Designing a minibinder against holo-[acyl-carrier-protein] synthase

The starting design was a 70-residue minibinder whose first helix lay across a β-sheet of holo-[acyl-carrier-protein] synthase from a Dadabacteria bacterium. Every structure and binding outcome described here was computed, not measured.

Target sequence: MVSGIGIDMVRNSRIENLIERWGEKFLRKVFTDDELAQNGDGKNRNISYAANYAVKEAFVKALGTGFRRGIKFHNIAVKRNELGKPFIDLRGSTKEIAEQRGLTRIHTTISHDGEYSVAVVILED

Starting binder: QSPFFSAKALKVYRKAIDDAVKMIKEKGIKSFKLDIPKDIKDKDKKEQAKKIQEFFDEAAKKYYGPGFSQ

Helix 1 ran from the target's Glu115 and Tyr116, over Val118, Thr109 and Val120, to His107 and Ile122. The following loop and helix 2 covered the target's Val2, Ile5 and Ile7. Each step mutated the best design so far and was compared with it.

Step 1. F32I was predicted to impair binding. The loop phenylalanine had rested against the target's Val2, and with isoleucine the binder could not be placed reliably. The shorter, branched side chain may have filled that space less well.

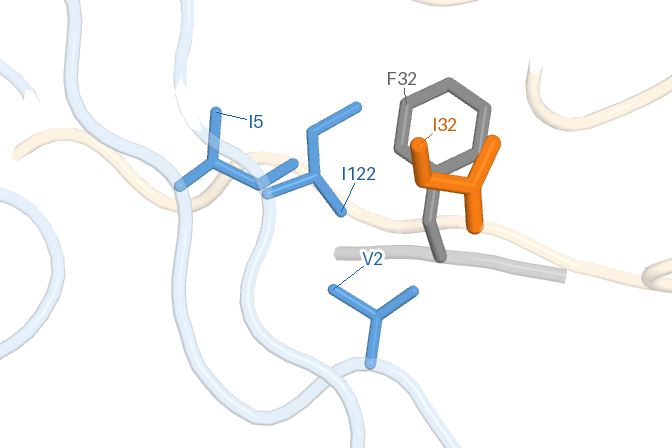
F32I overlaid on the earlier pose near target Val2, Ile5 and Ile122, with the old side chain gray, the new one orange and target residues blue. In every panel, a dashed line is a polar contact in that particular model; a bond that most other predictions lack is treated as absent in the text.

Step 2. I17F gave a poorer predicted binder. Ile17 in helix 1 had met the target's Ile7, whereas the variant's position was uncertain. A rigid ring was perhaps too bulky for this aliphatic contact.

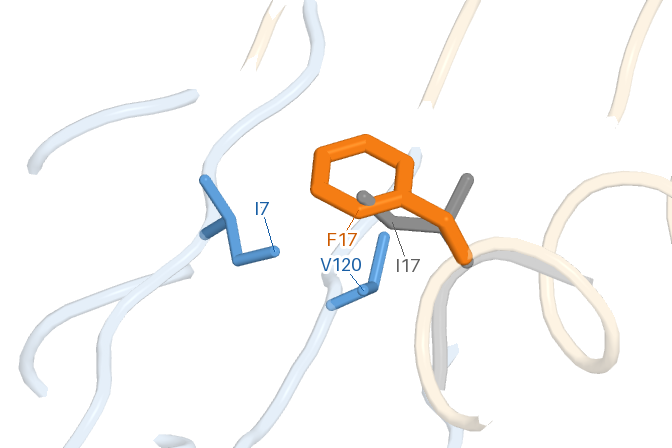
I17F beside target Ile7 and Val120.

Step 3. With Y13F, predicted affinity fell. The helix 1 tyrosine had spanned the target's Ile7, Met9 and Val118. Removing only its hydroxyl left no dependable binding mode, which those nonpolar contacts do not explain.

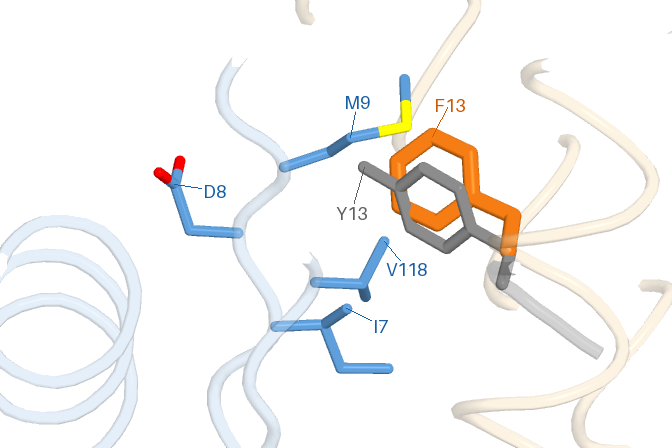
Y13F near target Ile7, Met9 and Val118.

Step 4. A16I was predicted to be harmful. Ala16 had sat against the target's Val118 and made a backbone hydrogen bond to Thr109. No convincing complex emerged with isoleucine, probably because the helix ran too close to the sheet to admit it.

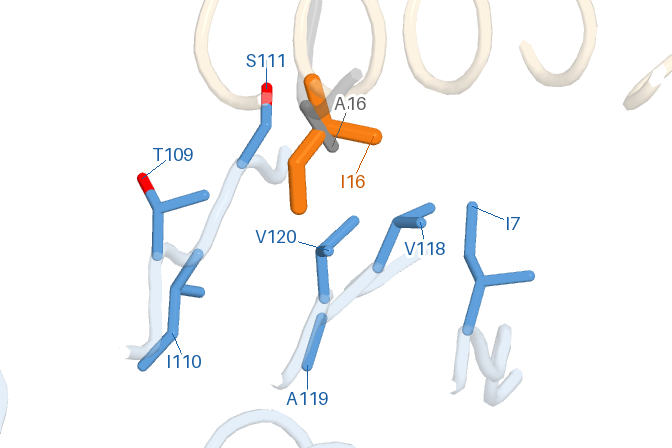
A16I facing target Thr109, Ser111, Val118 and Val120.

Step 5. S6W brought a predicted loss. Ser6, in the binder's opening loop, had only grazed the target's Tyr116. Tryptophan could in principle stack there, but the docking became uncertain, possibly through crowding.

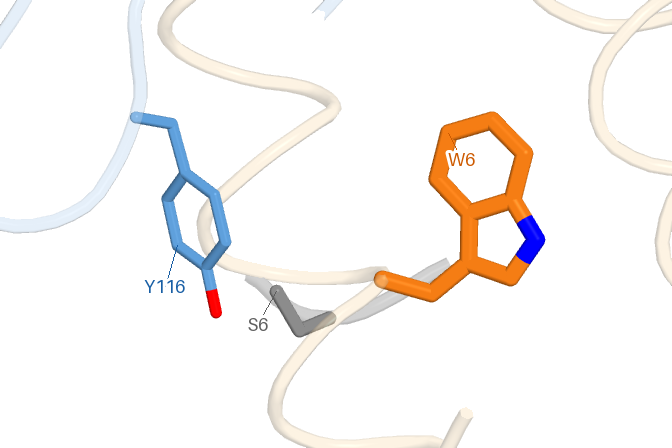
S6W next to target Tyr116.

Step 6. A16G left predicted affinity about unchanged, and alanine was kept. Glycine made only faint contact with the target, and the binder's Lys15 and Asp19 slipped off the target's Ser111 and Thr109, respectively. In possible compensation, Asp19 hydrogen-bonded to Ser111 and the binder's Phe32 reached the target's Ile5.

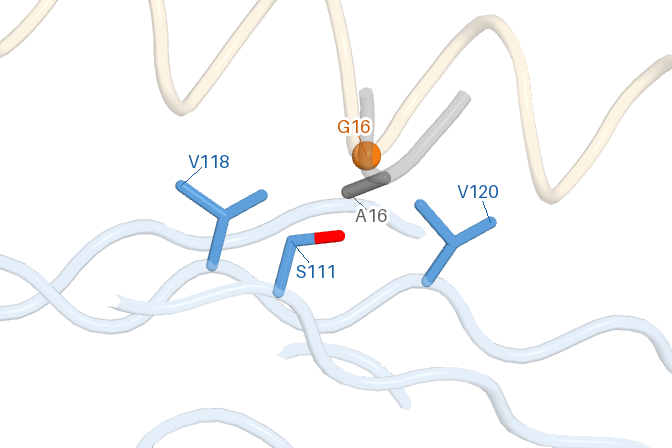
A16G near target Ser111, Val118 and Val120.

Step 7. M23L, I24L and K27A together produced a large predicted gain and were carried forward. At this end of helix 1, Met23 had lain across the target's His107, Thr108 and Thr109, while Leu23 met Lys85. Residue 24 stayed on the target's Ile122, and Ala27 only brushed Arg105 and His107, where lysine had leaned on the histidine. Removing a positive charge near the target's Arg105 may have helped, though no mutation could be credited individually.

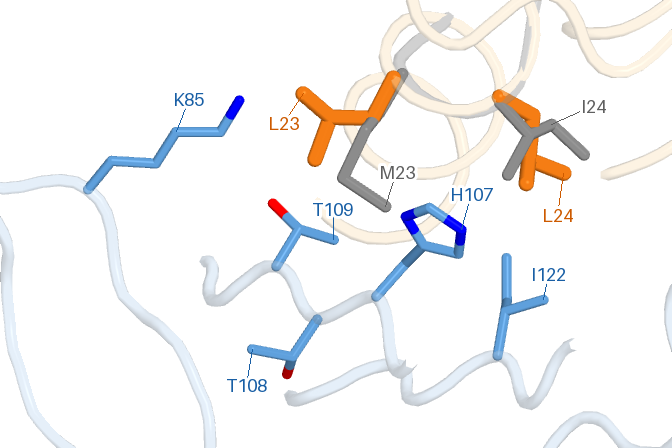
M23L and I24L among target Lys85, His107, Thr109 and Ile122.

Step 8. P3Y, K8L and K15Q made a much poorer predicted binder. Residue 3 moved from the target's Tyr116 to Met9, and Gln15 kept lysine's contact with Ser111. Leu8 touched the target's Asp113 and Glu115 but could not form Lys8's salt bridge to Glu115. Putting a greasy side chain beside acidic groups was a plausible cost, although it was not tested alone.

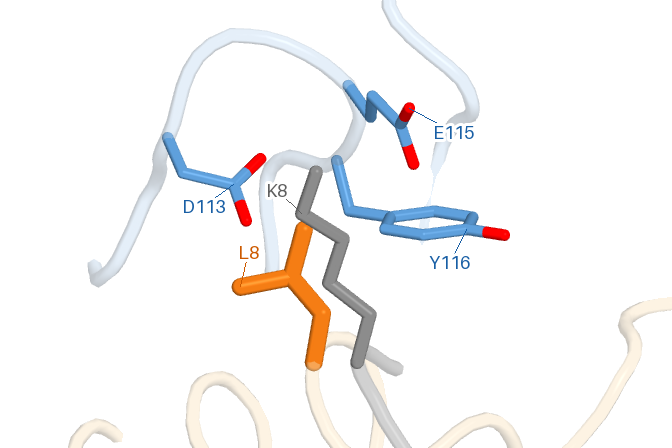
K8L beside target Asp113, Glu115 and Tyr116.

Step 9. Y13V was predicted to improve binding and joined the best design so far. Valine gave up tyrosine's contacts with the target's Ile7 and Met9 but held Val118, and the binder's Val12 gained the target's His112. Since phenylalanine had done worse than tyrosine, the benefit seemingly came from dropping the ring rather than the hydroxyl, perhaps letting the helix settle.

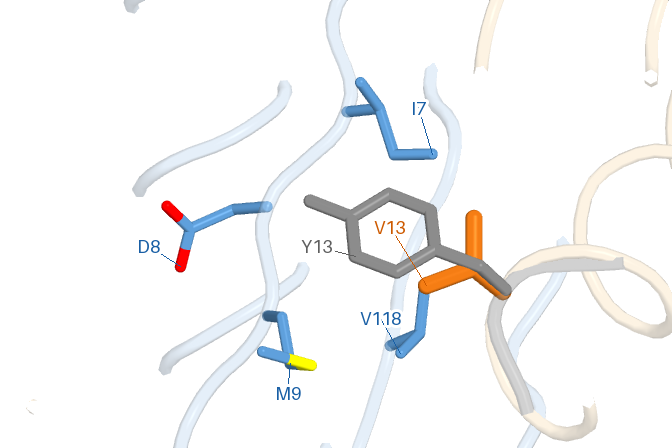
Y13V near target Ile7, Met9 and Val118.

Step 10. K8Y, K15L and A27V caused a steep fall in predicted affinity. Lys8 had paired with the target's Glu115, Lys15 had touched Ser111, and Ala27 had made a backbone hydrogen bond to Arg105. The variant had no trustworthy placement. Losing the salt bridge was again a suspect, but any of these helix 1 mutations could have contributed.

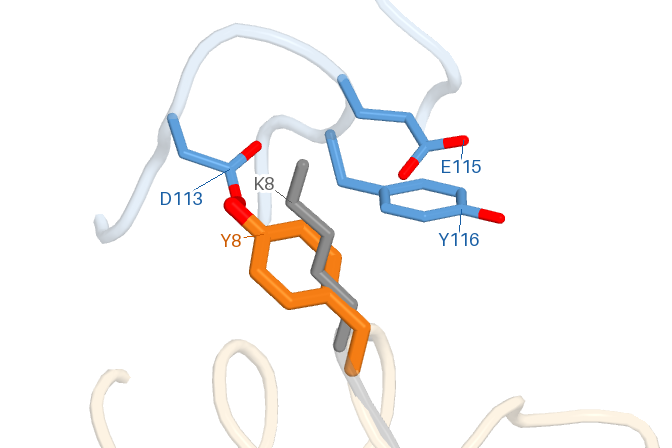
K8Y beside target Asp113, Glu115 and Tyr116.

Step 11. K15A, D19E and L34F were jointly predicted to impair binding. Ala15 scarcely reached the target's Ser111, which lysine had contacted, while Glu19 stayed on Thr109 and Phe34 on Ile5. The binder's Leu23 also lost a contact with the target's His107. Thinner coverage of the sheet may have been responsible.

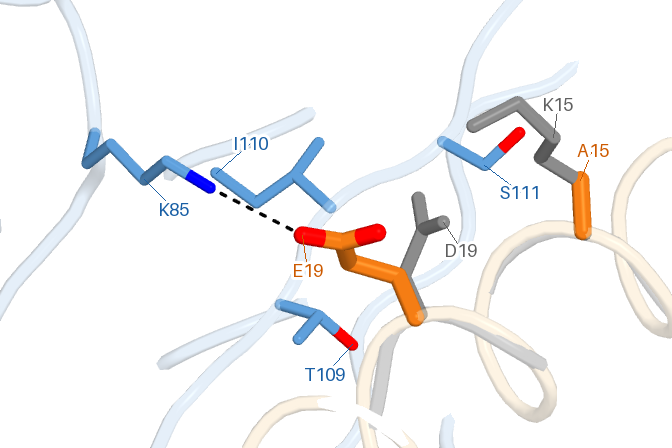
D19E and K15A near target Lys85, Thr109 and Ser111.

Step 12. S2D was predicted to be very harmful. Neither serine nor aspartate at this N-terminal position held a lasting contact with the target, though the binder's Val12 lost the target's His112. The contacts do little to explain so large an effect.

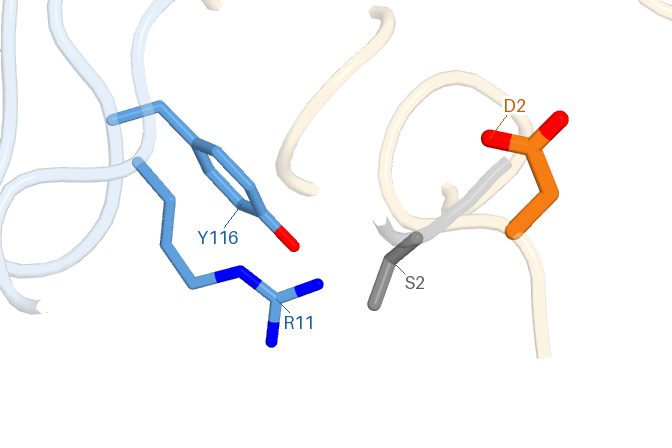
S2D with target Arg11 and Tyr116.

Step 13. L23Y led to a large predicted loss. Tyrosine kept leucine's contact with the target's His107 and added Lys85, but the binder's Ile29 came off the target's Val2. The ring may have wedged this end of the binder away from the sheet.

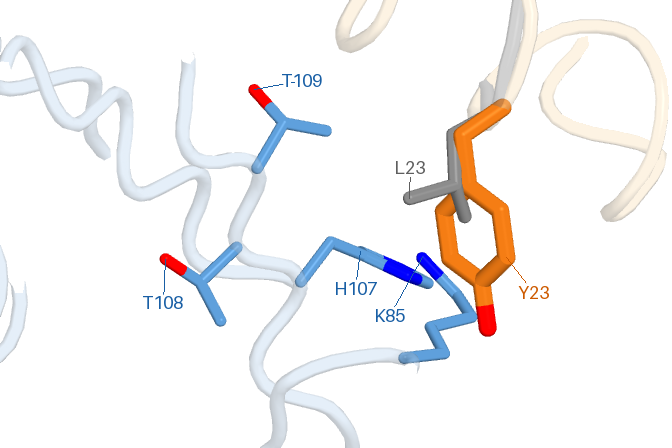
L23Y among target Lys85, His107, Thr108 and Thr109.

Step 14. Predicted affinity rose with L24I, and this return to the starting residue was kept. Isoleucine retained the target's Ile122 and also reached His107, which the binder's Leu23 released. Its branching apparently suited this spot, suggesting that the gain in step 7 came from M23L, K27A or both.

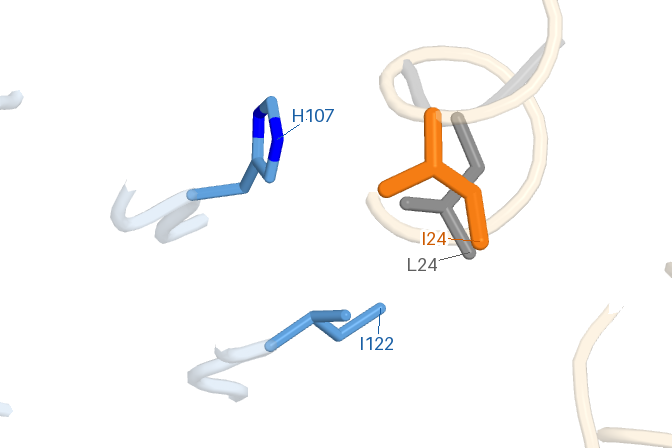
L24I with target His107 and Ile122.

Step 15. Q53N gave a better predicted binder and was carried forward. Neither amide at this helix 2 position touched the target consistently, so the contacts offer no explanation. An effect on the binder's own fold was possible.

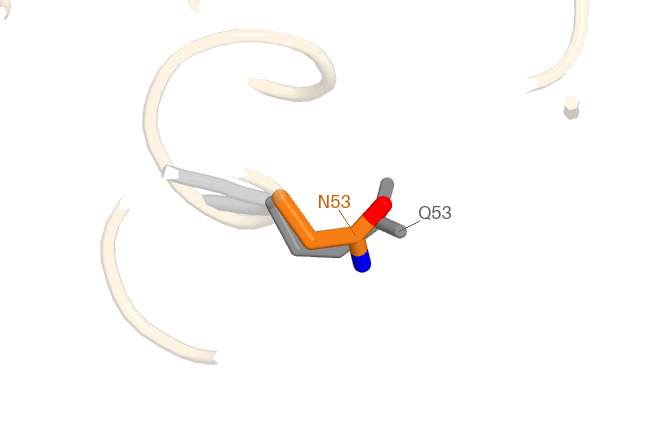
Q53N, with no target residue close enough to be drawn.

Step 16. V12G was predicted to impair binding severely. Val12 had nestled among the target's Ser111, His112, Asp113 and Val118, with a backbone hydrogen bond to Ser111. With glycine, the arrangement of the complex became uncertain. Losing the side chain probably both emptied that niche and loosened helix 1.

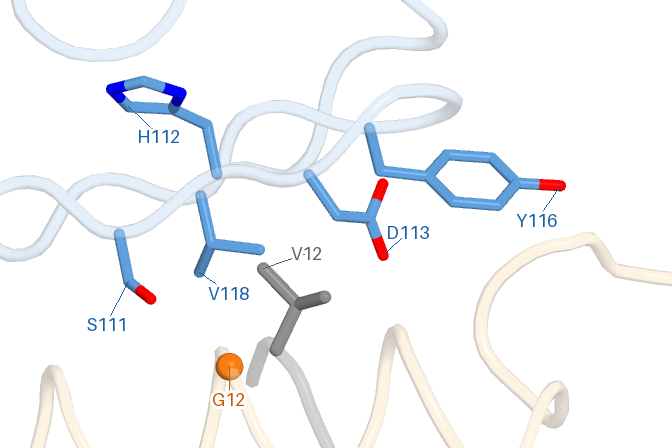
V12G among target Ser111, His112, Asp113 and Val118.

Step 17. S6D, A9G and F56N brought a heavy predicted loss. Ser6 had skimmed the target's Tyr116, Ala9 had sat against Met9 and Tyr116, and Phe56 in helix 2 had covered Ile5. No reliable complex was modelled. Stripping away nonpolar surface was a likely cause, though the mutations were not separated.

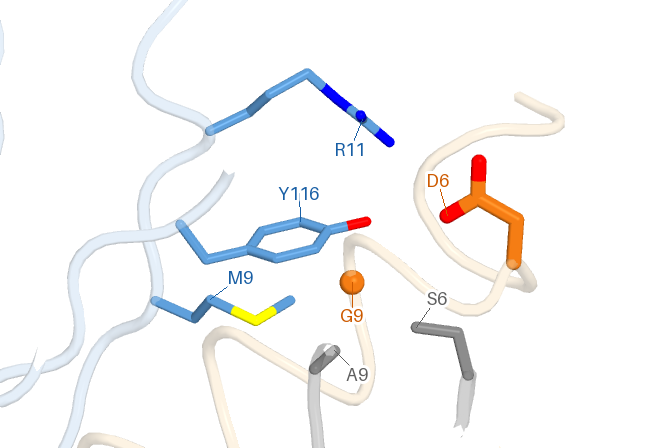
A9G and S6D overlaid on the earlier pose near target Met9, Arg11 and Tyr116.

Step 18. With P3L, V13I and A27K, predicted affinity fell sharply. Pro3 had touched the target's Tyr116, Val13 had met Val118, and Ala27 had bonded to Arg105 through the backbone. The variant could not be positioned with confidence. A freer loop, extra bulk at 13 or restored positive charge near the target's Arg105 could each have mattered.

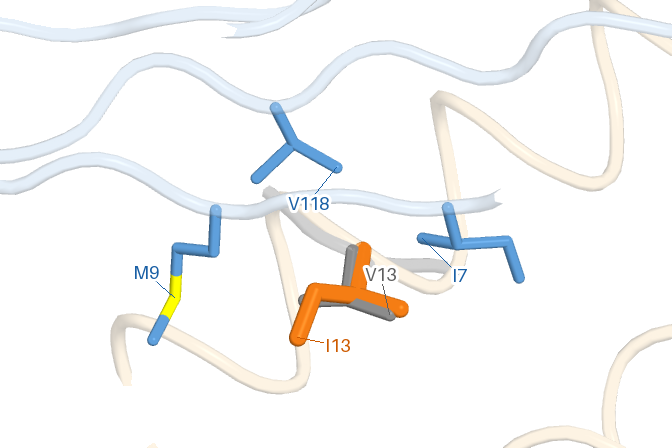
V13I near target Ile7, Met9 and Val118.

The best design overall came from step 15 and differed from the start by Y13V, M23L, K27A and Q53N. It was a far better predicted binder than the starting design, with a confidently modelled interface.

Final binder: QSPFFSAKALKVVRKAIDDAVKLIKEAGIKSFKLDIPKDIKDKDKKEQAKKINEFFDEAAKKYYGPGFSQ

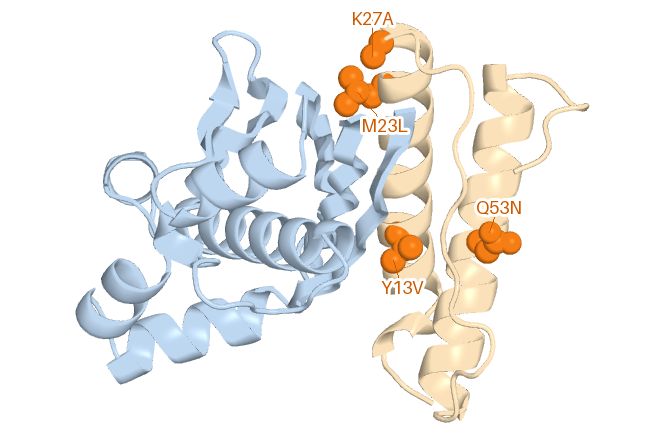
The final complex, with the target pale blue, the binder pale orange and side chains that differ from the start as orange spheres.

For this target, the predictions favored a helix lying close to the sheet on compact side chains: valine at binder positions 12 and 13 around the target's Val118, a tiny residue at 16 by Thr109, and isoleucine at 17 and 24 against Ile7 and Ile122. They also favored Leu23 and Ala27 as a pair, and Asn53 for reasons that remained unclear. Phe32 appeared to matter in covering the target's Val2 and Ile5, a patch shared with the binder's Ile29, Leu34 and Phe56. Keeping the binder's Lys8 opposite the target's Glu115 looked prudent, although it was only ever replaced alongside other residues.

The predictions argued against phenylalanine at binder positions 13 and 17, tyrosine at 23, isoleucine at 16 and glycine at 12, and against Trp6 or Asp2 in the opening loop. Along this sheet, a close fit generally counted for more than a larger side chain.